The starting design was an 85-residue minibinder with three helices, set against an SsgA family sporulation and cell division regulator from Streptomyces.

Target sequence: MPGIVQKSTDARLIASRLRRSVPVTLRYEEADPLAVHLGFPSEATLDETPITWTFSRDLLERGLAAPAGRGDVHIWPGGPERTVIEFDAPQGRALVEFDETSLRRFLGRTEEAVPPGEEDVTGEVDRGLAEILGSGEGSTPSP

Starting binder sequence: MKKFFYYFFFFKKPNSPKDKFIYLLRKAFAVGEKIQERFIKKLVERIAENEKLEKLLEELAKELSGQDKEMAEFILEEVKKYKSQ

The predicted pose of the binder on its target:
């Protein structure tokens, strides 16, 4: 509960020839306040491994209201109470349909936890740069 | 201030210094205008204070393409401006 907003929702995969509904985990961490995470179970992926897709919280908010996205992630209203998220990256492509109300409730709870505009920007920058300087510079990855 | 509405996507947690830098850049440019301005200002200040970070950003700007390259080049230019004050 502290620092995490999480819920499960059913989503419909609209991949080219497969149409199925799978439970997707929606997750938000106050320690990573600019991002949202969508967890897909192994049965929903082609290689049968679980996948987490991470993208901007701001993109989710914009895409619920109108078509949004200029990169690997596009989000738009797919009709009454429906939202479509398209992932188009070198790792693969997918189309996923969500219940709009479920996404809005999730987003609302993240905004109660960390209001938009109140994200700790200095903390984000300092943590991010410290990780670049300290954790990956060949000091730790070797046994 | 130049506006990018870049939308970051990572399949898994970034694990190299370069991937972590790309993640941070994408995050900075994937936020609303007011937060973006504050984020970029702080990022520029911190990089200007650390030559190792500036060198790494220069390397990224040479290696990257597309919007990632544009973001890296934008920040690098702002660092140069900051240091000229």
């Amino acid at each position: 509960m502290p620092g995490i907003v999480q819920k499960s929702t059913d989503a419909r995969l609209i991949a080219s020839r497969l149409r199925r509904s799978v439970p997707v985990t929606l997750r938000y961490e106050e320690a990573d306040p600019l991002a949202v995470h969508l967890g897909f179970p192994s049965e929903a992926t082609l290689d049968e491994t679980p996948i987490t897709w991470t993208f901007s919280r701001d993109l989710l908010e914009r895409g619920l209201a109108a078509p949004a996205g200029r990169g690997d992630v596009h989000i738009w209203p797919g009709g009454p109470e429906r939202t479509v998220i398209e992932f188009d990256a070198p790792q693969g492509r997918a189309l996923v349909e969500f219940d709009e109300t479920s996404l809005r409730r999730f987003l609302g709870r993240t905004e109660e936890a960390v209001p938009p505009g109140e994200e700790d920007v200095t903390g984000e920058v300092d943590r991010g740069l410290a990780e670049i300087l300290g954790s990956g510079e060949g000091s730790t990855p070797s046994p | 201030m130049k506006k990018f509405f870049y939308y970051f996507f990572f399949f898994k947690k970034p694990n190299s210094p370069k991937d972590k830098f790309i993640y941070l850049l994408r995050k900075a440019f994937a936020v609303g205008e007011k937060i973006q301005e504050r984020f970029i200002k702080k990022l520029v200040e911190r990089i200007a204070e650390n030559e190792k970070l500036e060198k790494l950003l220069e390397e990224l700007a040479k290696e990257l393409s597309g919007q990632d390259k544009e973001m890296a080049e934008f920040i690098l230019e702002e660092v140069k401006k900051y240091k000229s004050q």

The binder's Phe21, Leu24, Phe39, Leu43 and Leu53 formed a hydrophobic patch against the target helix that carries Val125, Leu129, Ile132 and Leu133. At its edges, binder Lys27 made salt bridges with target Asp32 and Glu124, and binder Arg46 with target Asp126. Binder Phe11, in an aromatic loop near the N-terminus, reached Ile51 on a target strand.

All structures here were predicted, and every verdict on binding came from scoring those models, not from measurement. Each round altered the template, meaning the best design up to that point.

Round 1 tried Leu24Ser/Arg46Tyr. Leu24, in the first helix, had rested on target Gly128 and Leu129, while Arg46, in the second, touched Leu129 and paired with Asp126. Predicted binding was weaker, and the pair was dropped. The binder shifted, Ser24 hardly reached the target, and Tyr46 lay along the target helix with no salt bridge. Lost hydrophobic bulk, lost charge pairing or both could have been responsible.

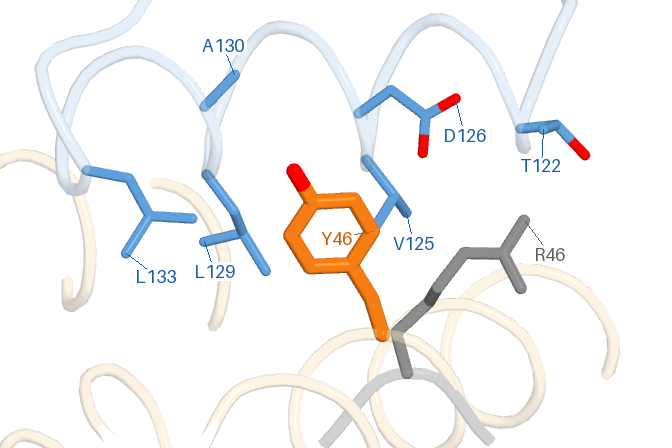
Arg46Tyr near target Val125, Asp126, Leu129 and Leu133, with the old side chain gray, the new one orange and target residues blue. In every panel, a dashed line is a polar contact in that particular model; the discussion ignores those that don't recur across predictions.

Round 2 made Lys52Glu in the third helix, where the lysine leaned on target Leu133. Predicted binding was about the same, so the template stayed. Glutamate kept the contact, suggesting that the sign of the charge mattered little here.

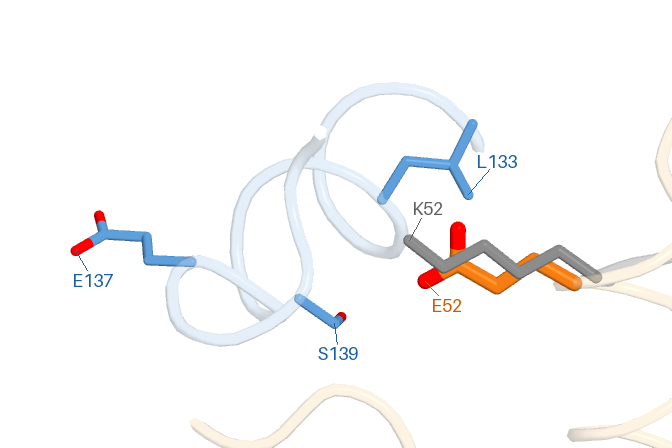
Lys52Glu beside target Leu133, Glu137 and Ser139.

Round 3 replaced the same lysine, with its Leu133 contact, through Lys52Pro. This was expected neither to help nor to hurt, and was not kept. The pose moved and proline made no consistent contact, so touching Leu133 from here seemed dispensable.

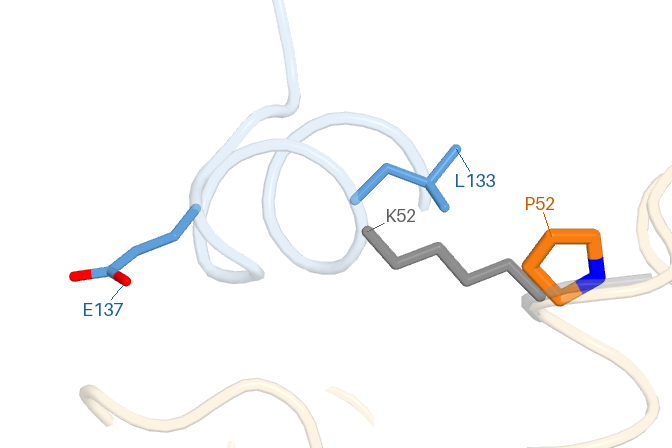
Lys52Pro with target Leu133 and Glu137.

Round 4 combined two loop changes, Phe5Tyr/Val31Ala. Phe5 had no regular partner, and Val31 sat against target Leu34. The pair was predicted to strengthen binding and became the template. Tyr5 met target Arg70, while Ala31 only grazed Leu34. Binder Phe9, Lys34 and Ile35 also gained contacts with target Gln91, Gly117 and Glu119, respectively. Tyrosine suits an arginine neighbor, and the smaller alanine may have let its loop settle, but neither change was tested alone.

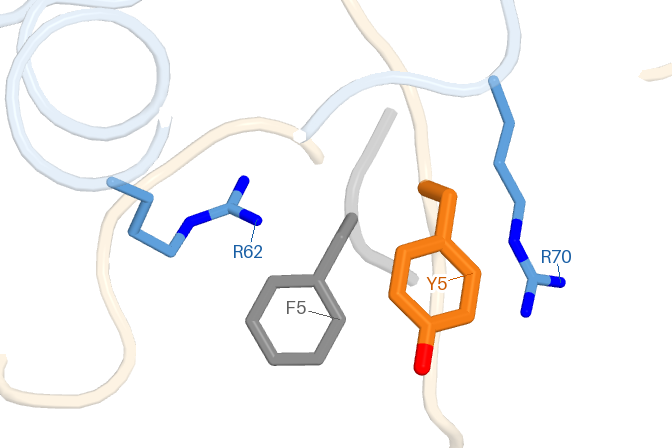
Phe5Tyr near target Arg62 and Arg70.

In round 5, Lys42Val altered a second-helix residue lying over target Thr122 and Val125. The design was level with the template by the score and was set aside. Valine touched Val121 and Val125, perhaps trading one modest nonpolar contact for another.

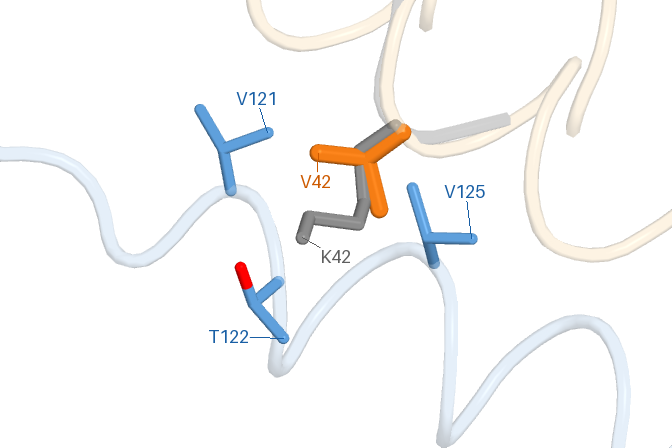
Lys42Val facing target Val121, Thr122 and Val125.

Round 6 brought Phe10Ile/Phe11His to the aromatic loop. Phe10 had brushed target Thr52 and Thr54, and Phe11 had contacted Ile51 and Gln91. Predicted binding held steady, leaving the template in place. Ile10 settled on target Thr52 and His11 on Trp53, so the strand apparently accepted other side chains.

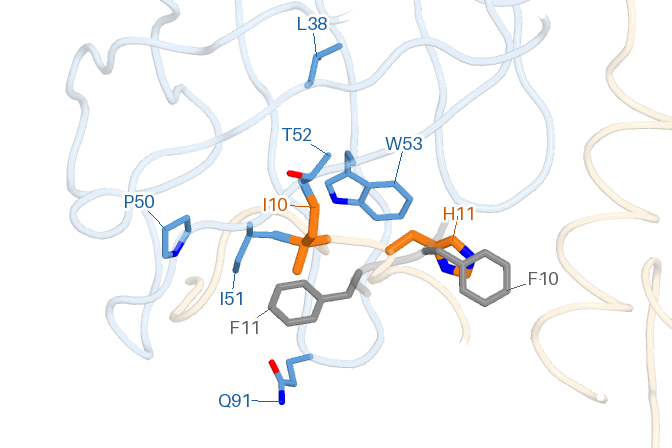
Phe10Ile/Phe11His near target Ile51, Thr52, Trp53 and Gln91.

Round 7 tested Phe21Ala/Leu24Tyr in the first helix, where Phe21 covered target Ile132 and Leu24 met Gly128 and Leu129. The result was inferior by the score and was discarded. Ala21 scarcely reached Ile132, and Tyr24 left Leu129 to hydrogen-bond with target Glu131. That bond probably could not repay the lost hydrophobic packing. Both designs that replaced Leu24 had now scored lower, though each carried a second change.

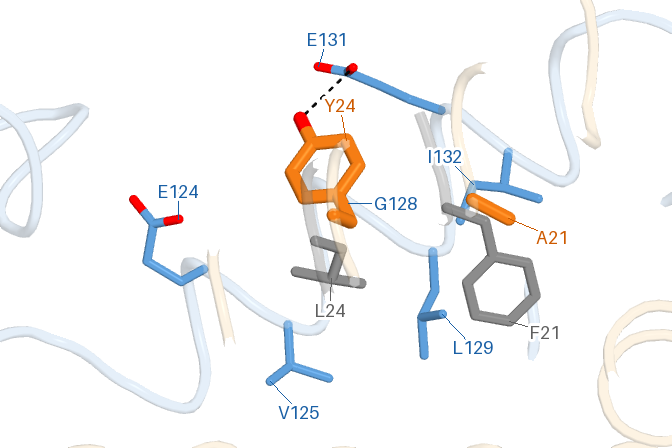
Phe21Ala/Leu24Tyr against target Gly128, Leu129, Glu131 and Ile132.

Round 8, Phe8Ala, removed a loop ring that spread across target Ala35, Thr54, Phe55 and Ser56. No real difference in binding was predicted, and the template kept Phe8. Alanine made only glancing contact with target Thr54 and Asp72. Despite its broad footprint, the ring seemed unnecessary.

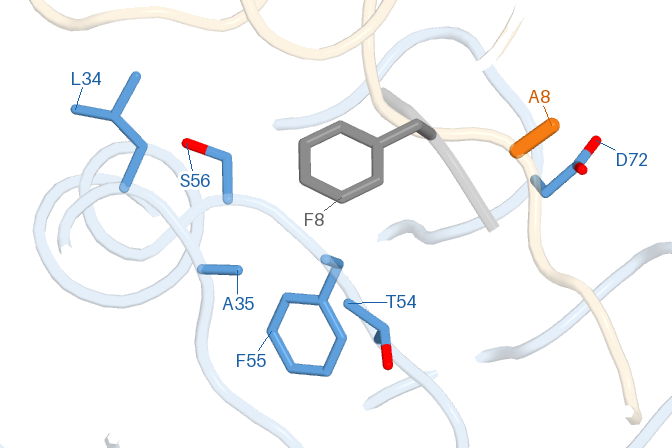
Phe8Ala near target Ala35, Thr54, Phe55, Ser56 and Asp72.

Round 9 swapped that same strand-facing ring by Phe8Thr. Predicted binding again matched the template, which was retained. Thr8 met target Asp72 and Val73, while binder Phe9 moved onto Ala35, Thr54 and Phe55. A neighboring ring could evidently fill the vacancy, which may explain some of the loop's tolerance.

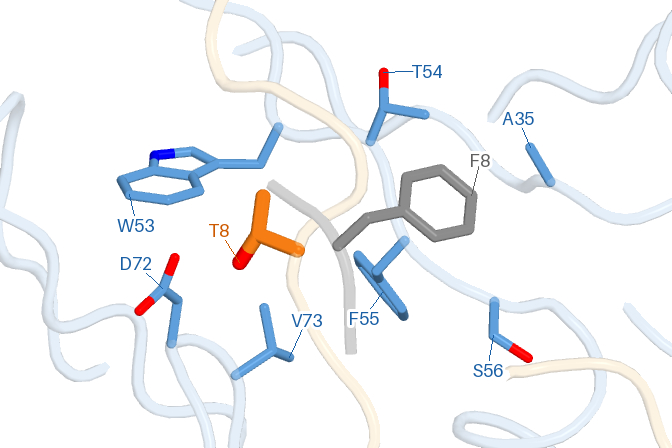
Phe8Thr with target Thr54, Phe55, Asp72 and Val73.

Round 10 returned to the lysine over target Thr122 and Val125 with Lys42Thr. The change was predicted to leave binding much as it was, and was not adopted. Threonine kept only Val125. As with valine, neither the length nor the charge of lysine appeared essential.

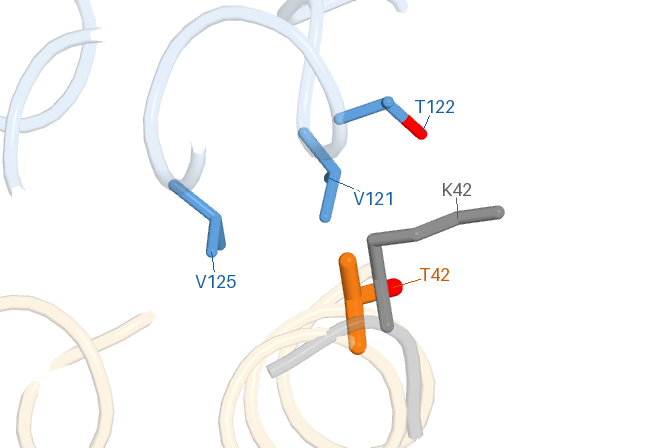
Lys42Thr beside target Val121, Thr122 and Val125.

Round 11 paired Asn15Thr/Leu43Lys. Asn15, in a loop, had skimmed target Ser135, and Leu43, in the second helix, had pressed against Leu129. Predicted binding was far weaker, and the template stood. Thr15 skimmed Ser135 as before, but Lys43 lost Leu129 and only brushed Val125. The likelier cause was a charge placed in the hydrophobic patch, where shedding its water is costly, although the lysine was not tested alone.

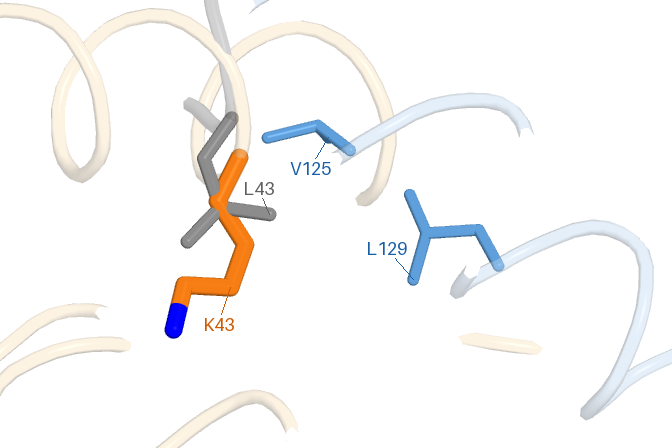
Leu43Lys next to target Val125 and Leu129.

Round 12 introduced Tyr7Phe/Phe8Leu. Tyr7 had touched target Leu59, Arg62 and Gly69, hydrogen-bonding to Arg62, while Phe8 lay across Ala35 and Thr54 to Ser56. By the score this was a tie, so neither change was kept. Phe7 moved to target Val73, and Leu8 preserved most of the old footprint. The hydrogen bond to Arg62 looked expendable.

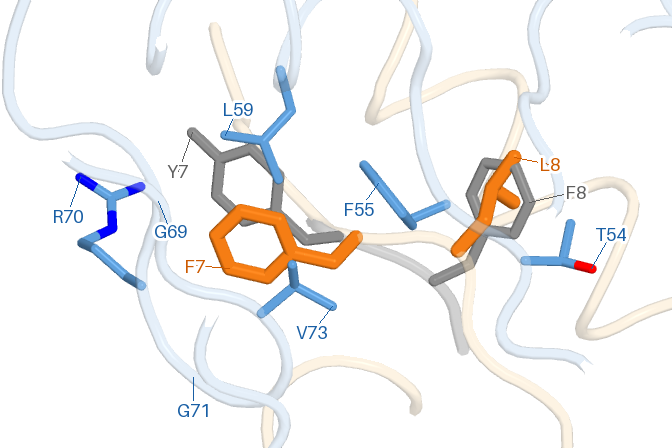
Tyr7Phe/Phe8Leu among target Thr54, Phe55, Leu59, Gly69 and Val73.

In round 13, Arg46Lys replaced the arginine that lay on target Val125 and Leu129 and paired with Asp126. Predicted binding hardly moved, and arginine stayed. Lysine reproduced these contacts, salt bridge included. A long, positive side chain seemed sufficient, consistent with the lower score of the design carrying Tyr46.

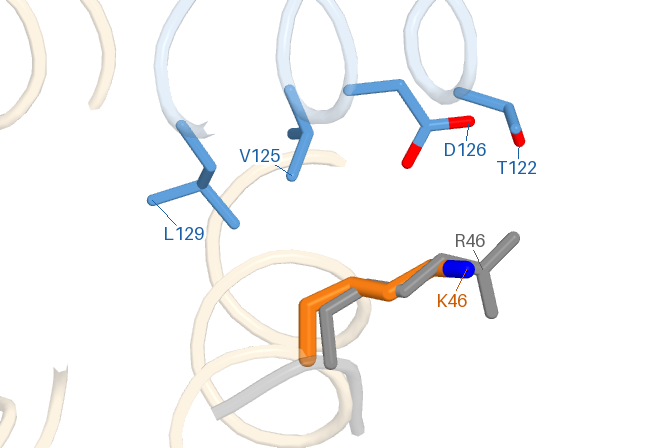
Arg46Lys with target Val125, Asp126 and Leu129.

Round 14 made Lys34Asn in the loop before the second helix, where the lysine touched target Gly117. It was expected to have little effect and was not carried forward. Asn34 had no lasting partner, while binder Phe9 gained a backbone hydrogen bond to target Thr54. Either the Gly117 contact was minor or gains elsewhere offset its loss.

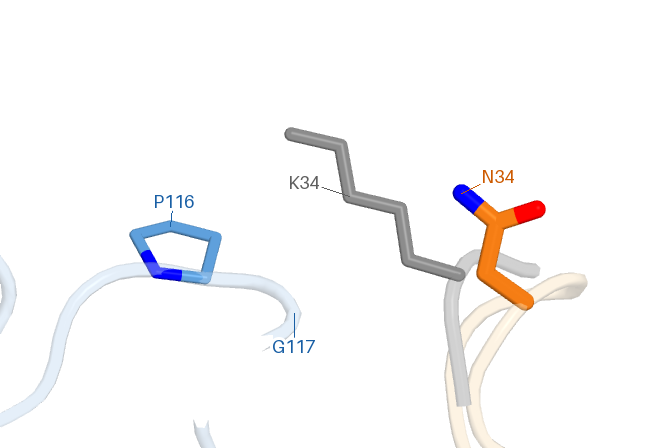
Lys34Asn near target Pro116 and Gly117.

Round 15 tried Ala31Arg at the loop alanine that grazed target Leu34. Predicted binding was essentially unchanged, and alanine remained. Arg31 came close to target Arg62, a meeting of like charges that would normally be unfavorable. The contacts did not explain why it was tolerated.

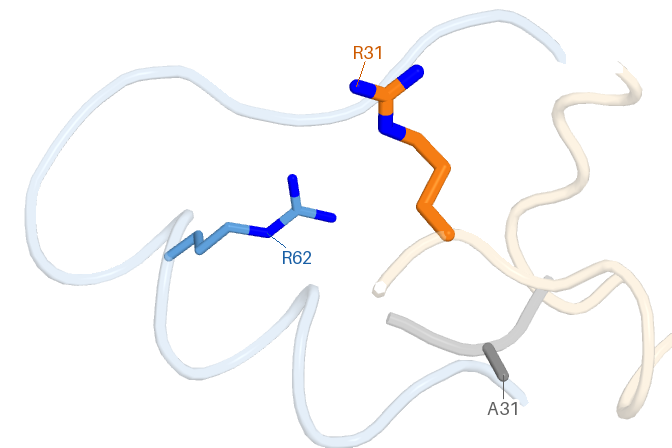
Ala31Arg near target Arg62, with the old binder laid onto the new pose.

Round 16 joined Tyr5Asp/Tyr23Lys. Tyr5 had rested on target Arg70, and Tyr23, in the first helix, had hydrogen-bonded to target Asp32. The design was neither superior nor inferior by the score, and the template stayed. Asp5 formed a salt bridge with target Arg62, while Lys23 found no stable partner. A gain may have balanced a loss, or both sites may have mattered little.

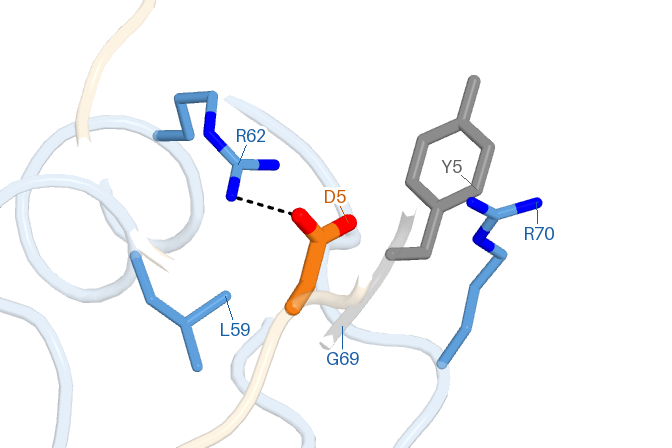
Tyr5Asp near target Leu59, Arg62, Gly69 and Arg70.

Round 17, Tyr7Trp, enlarged the ring that touched target Leu59, Arg62 and Gly69. Predicted binding was comparable, so tyrosine was retained. Tryptophan kept those neighbors and added Arg70, but lacked the hydrogen bond to Arg62. Extra ring surface apparently bought little here.

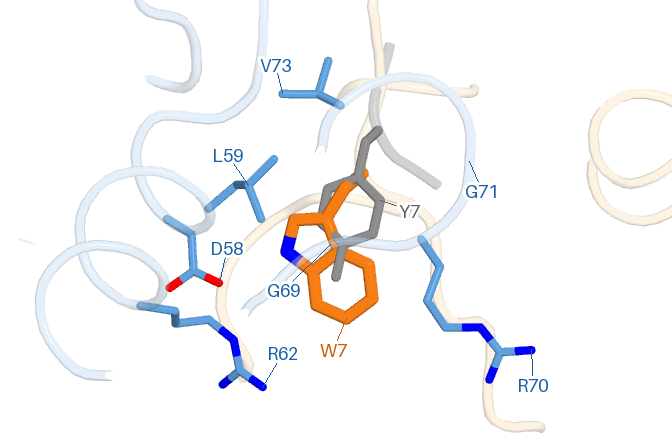
Tyr7Trp among target Leu59, Arg62, Gly69 and Arg70.

Round 18 tested Tyr7Phe/Phe8Ile, replacing the tyrosine bonded to target Arg62 and the ring over Ala35 and Thr54 to Ser56. The pair was predicted to neither strengthen nor weaken binding and was left out. Phe7 met target Val73, and Ile8 contacted Trp53, Asp72 and Val73, with a backbone hydrogen bond to Asp72. The loop seemed to have several similarly good arrangements.

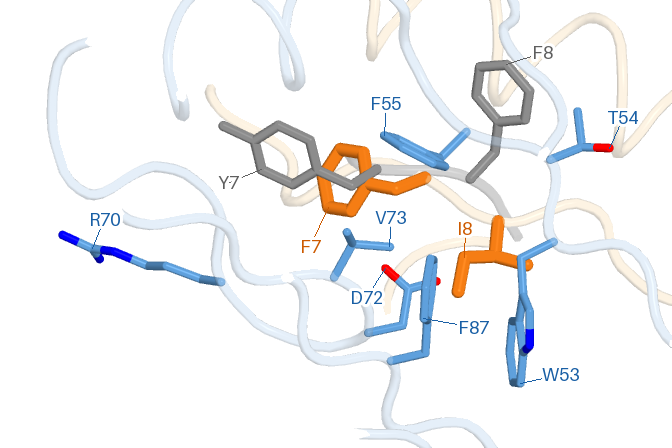
Tyr7Phe/Phe8Ile near target Trp53, Asp72 and Val73.

Round 19 made Gly32Ser at a loop glycine that lay just within reach of target Asp58. Predicted binding was stronger, and this design became the template. Ser32 sat against Asp58, and the aromatic loop rearranged: binder Tyr6 and Tyr7 engaged target Asp72, Tyr7 also met Ser56, and Phe8 left Ala35, Thr54 and Phe55. Serine may have helped by adding a contact and restraining a flexible backbone, though the rearrangement could also have contributed.

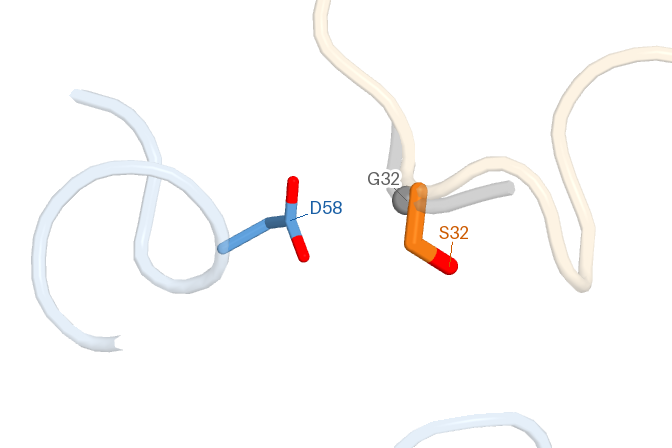
Gly32Ser beside target Asp58.

That design, carrying Phe5Tyr/Val31Ala/Gly32Ser, was the best overall. Its predicted binding was far stronger than the starting design's, and its interface was modelled with confidence.

Final binder sequence: MKKFYYYFFFFKKPNSPKDKFIYLLRKAFAASEKIQERFIKKLVERIAENEKLEKLLEELAKELSGQDKEMAEFILEEVKKYKSQ

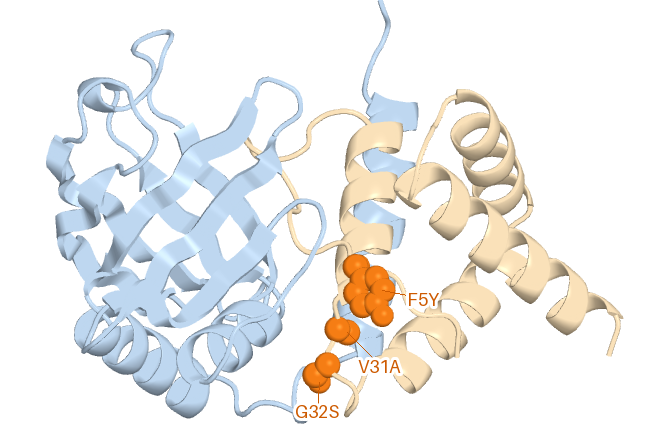
The whole final complex, with the target pale blue, the binder pale orange and the side chains that differ from the start as orange spheres.

For this target, the predictions favored a hydrophobic patch on the helix from Val125 to Leu133, supplied by binder Phe21, Leu24, Phe39, Leu43 and Leu53. The evidence was strongest for leucine at 43 and 24, though it came from paired changes, and Phe39 and Leu53 were never varied. At the rim, the models retained a long positive residue at binder position 46 for target Asp126, and the untested Lys27 for target Asp32 and Glu124.

In the final model, the backbone of binder residues 7 to 11 hydrogen-bonded to target Thr52, Thr54, Ser56 and Asp72. That loop accepted varied side chains, as did binder positions 34, 42 and 52. The predictions preferred serine to glycine at binder position 32, facing target Asp58, and favored Tyr5 together with Ala31, although neither proved indispensable. They argued against shrinking the hydrophobic patch or putting polar or charged side chains into it, especially opposite target Leu129.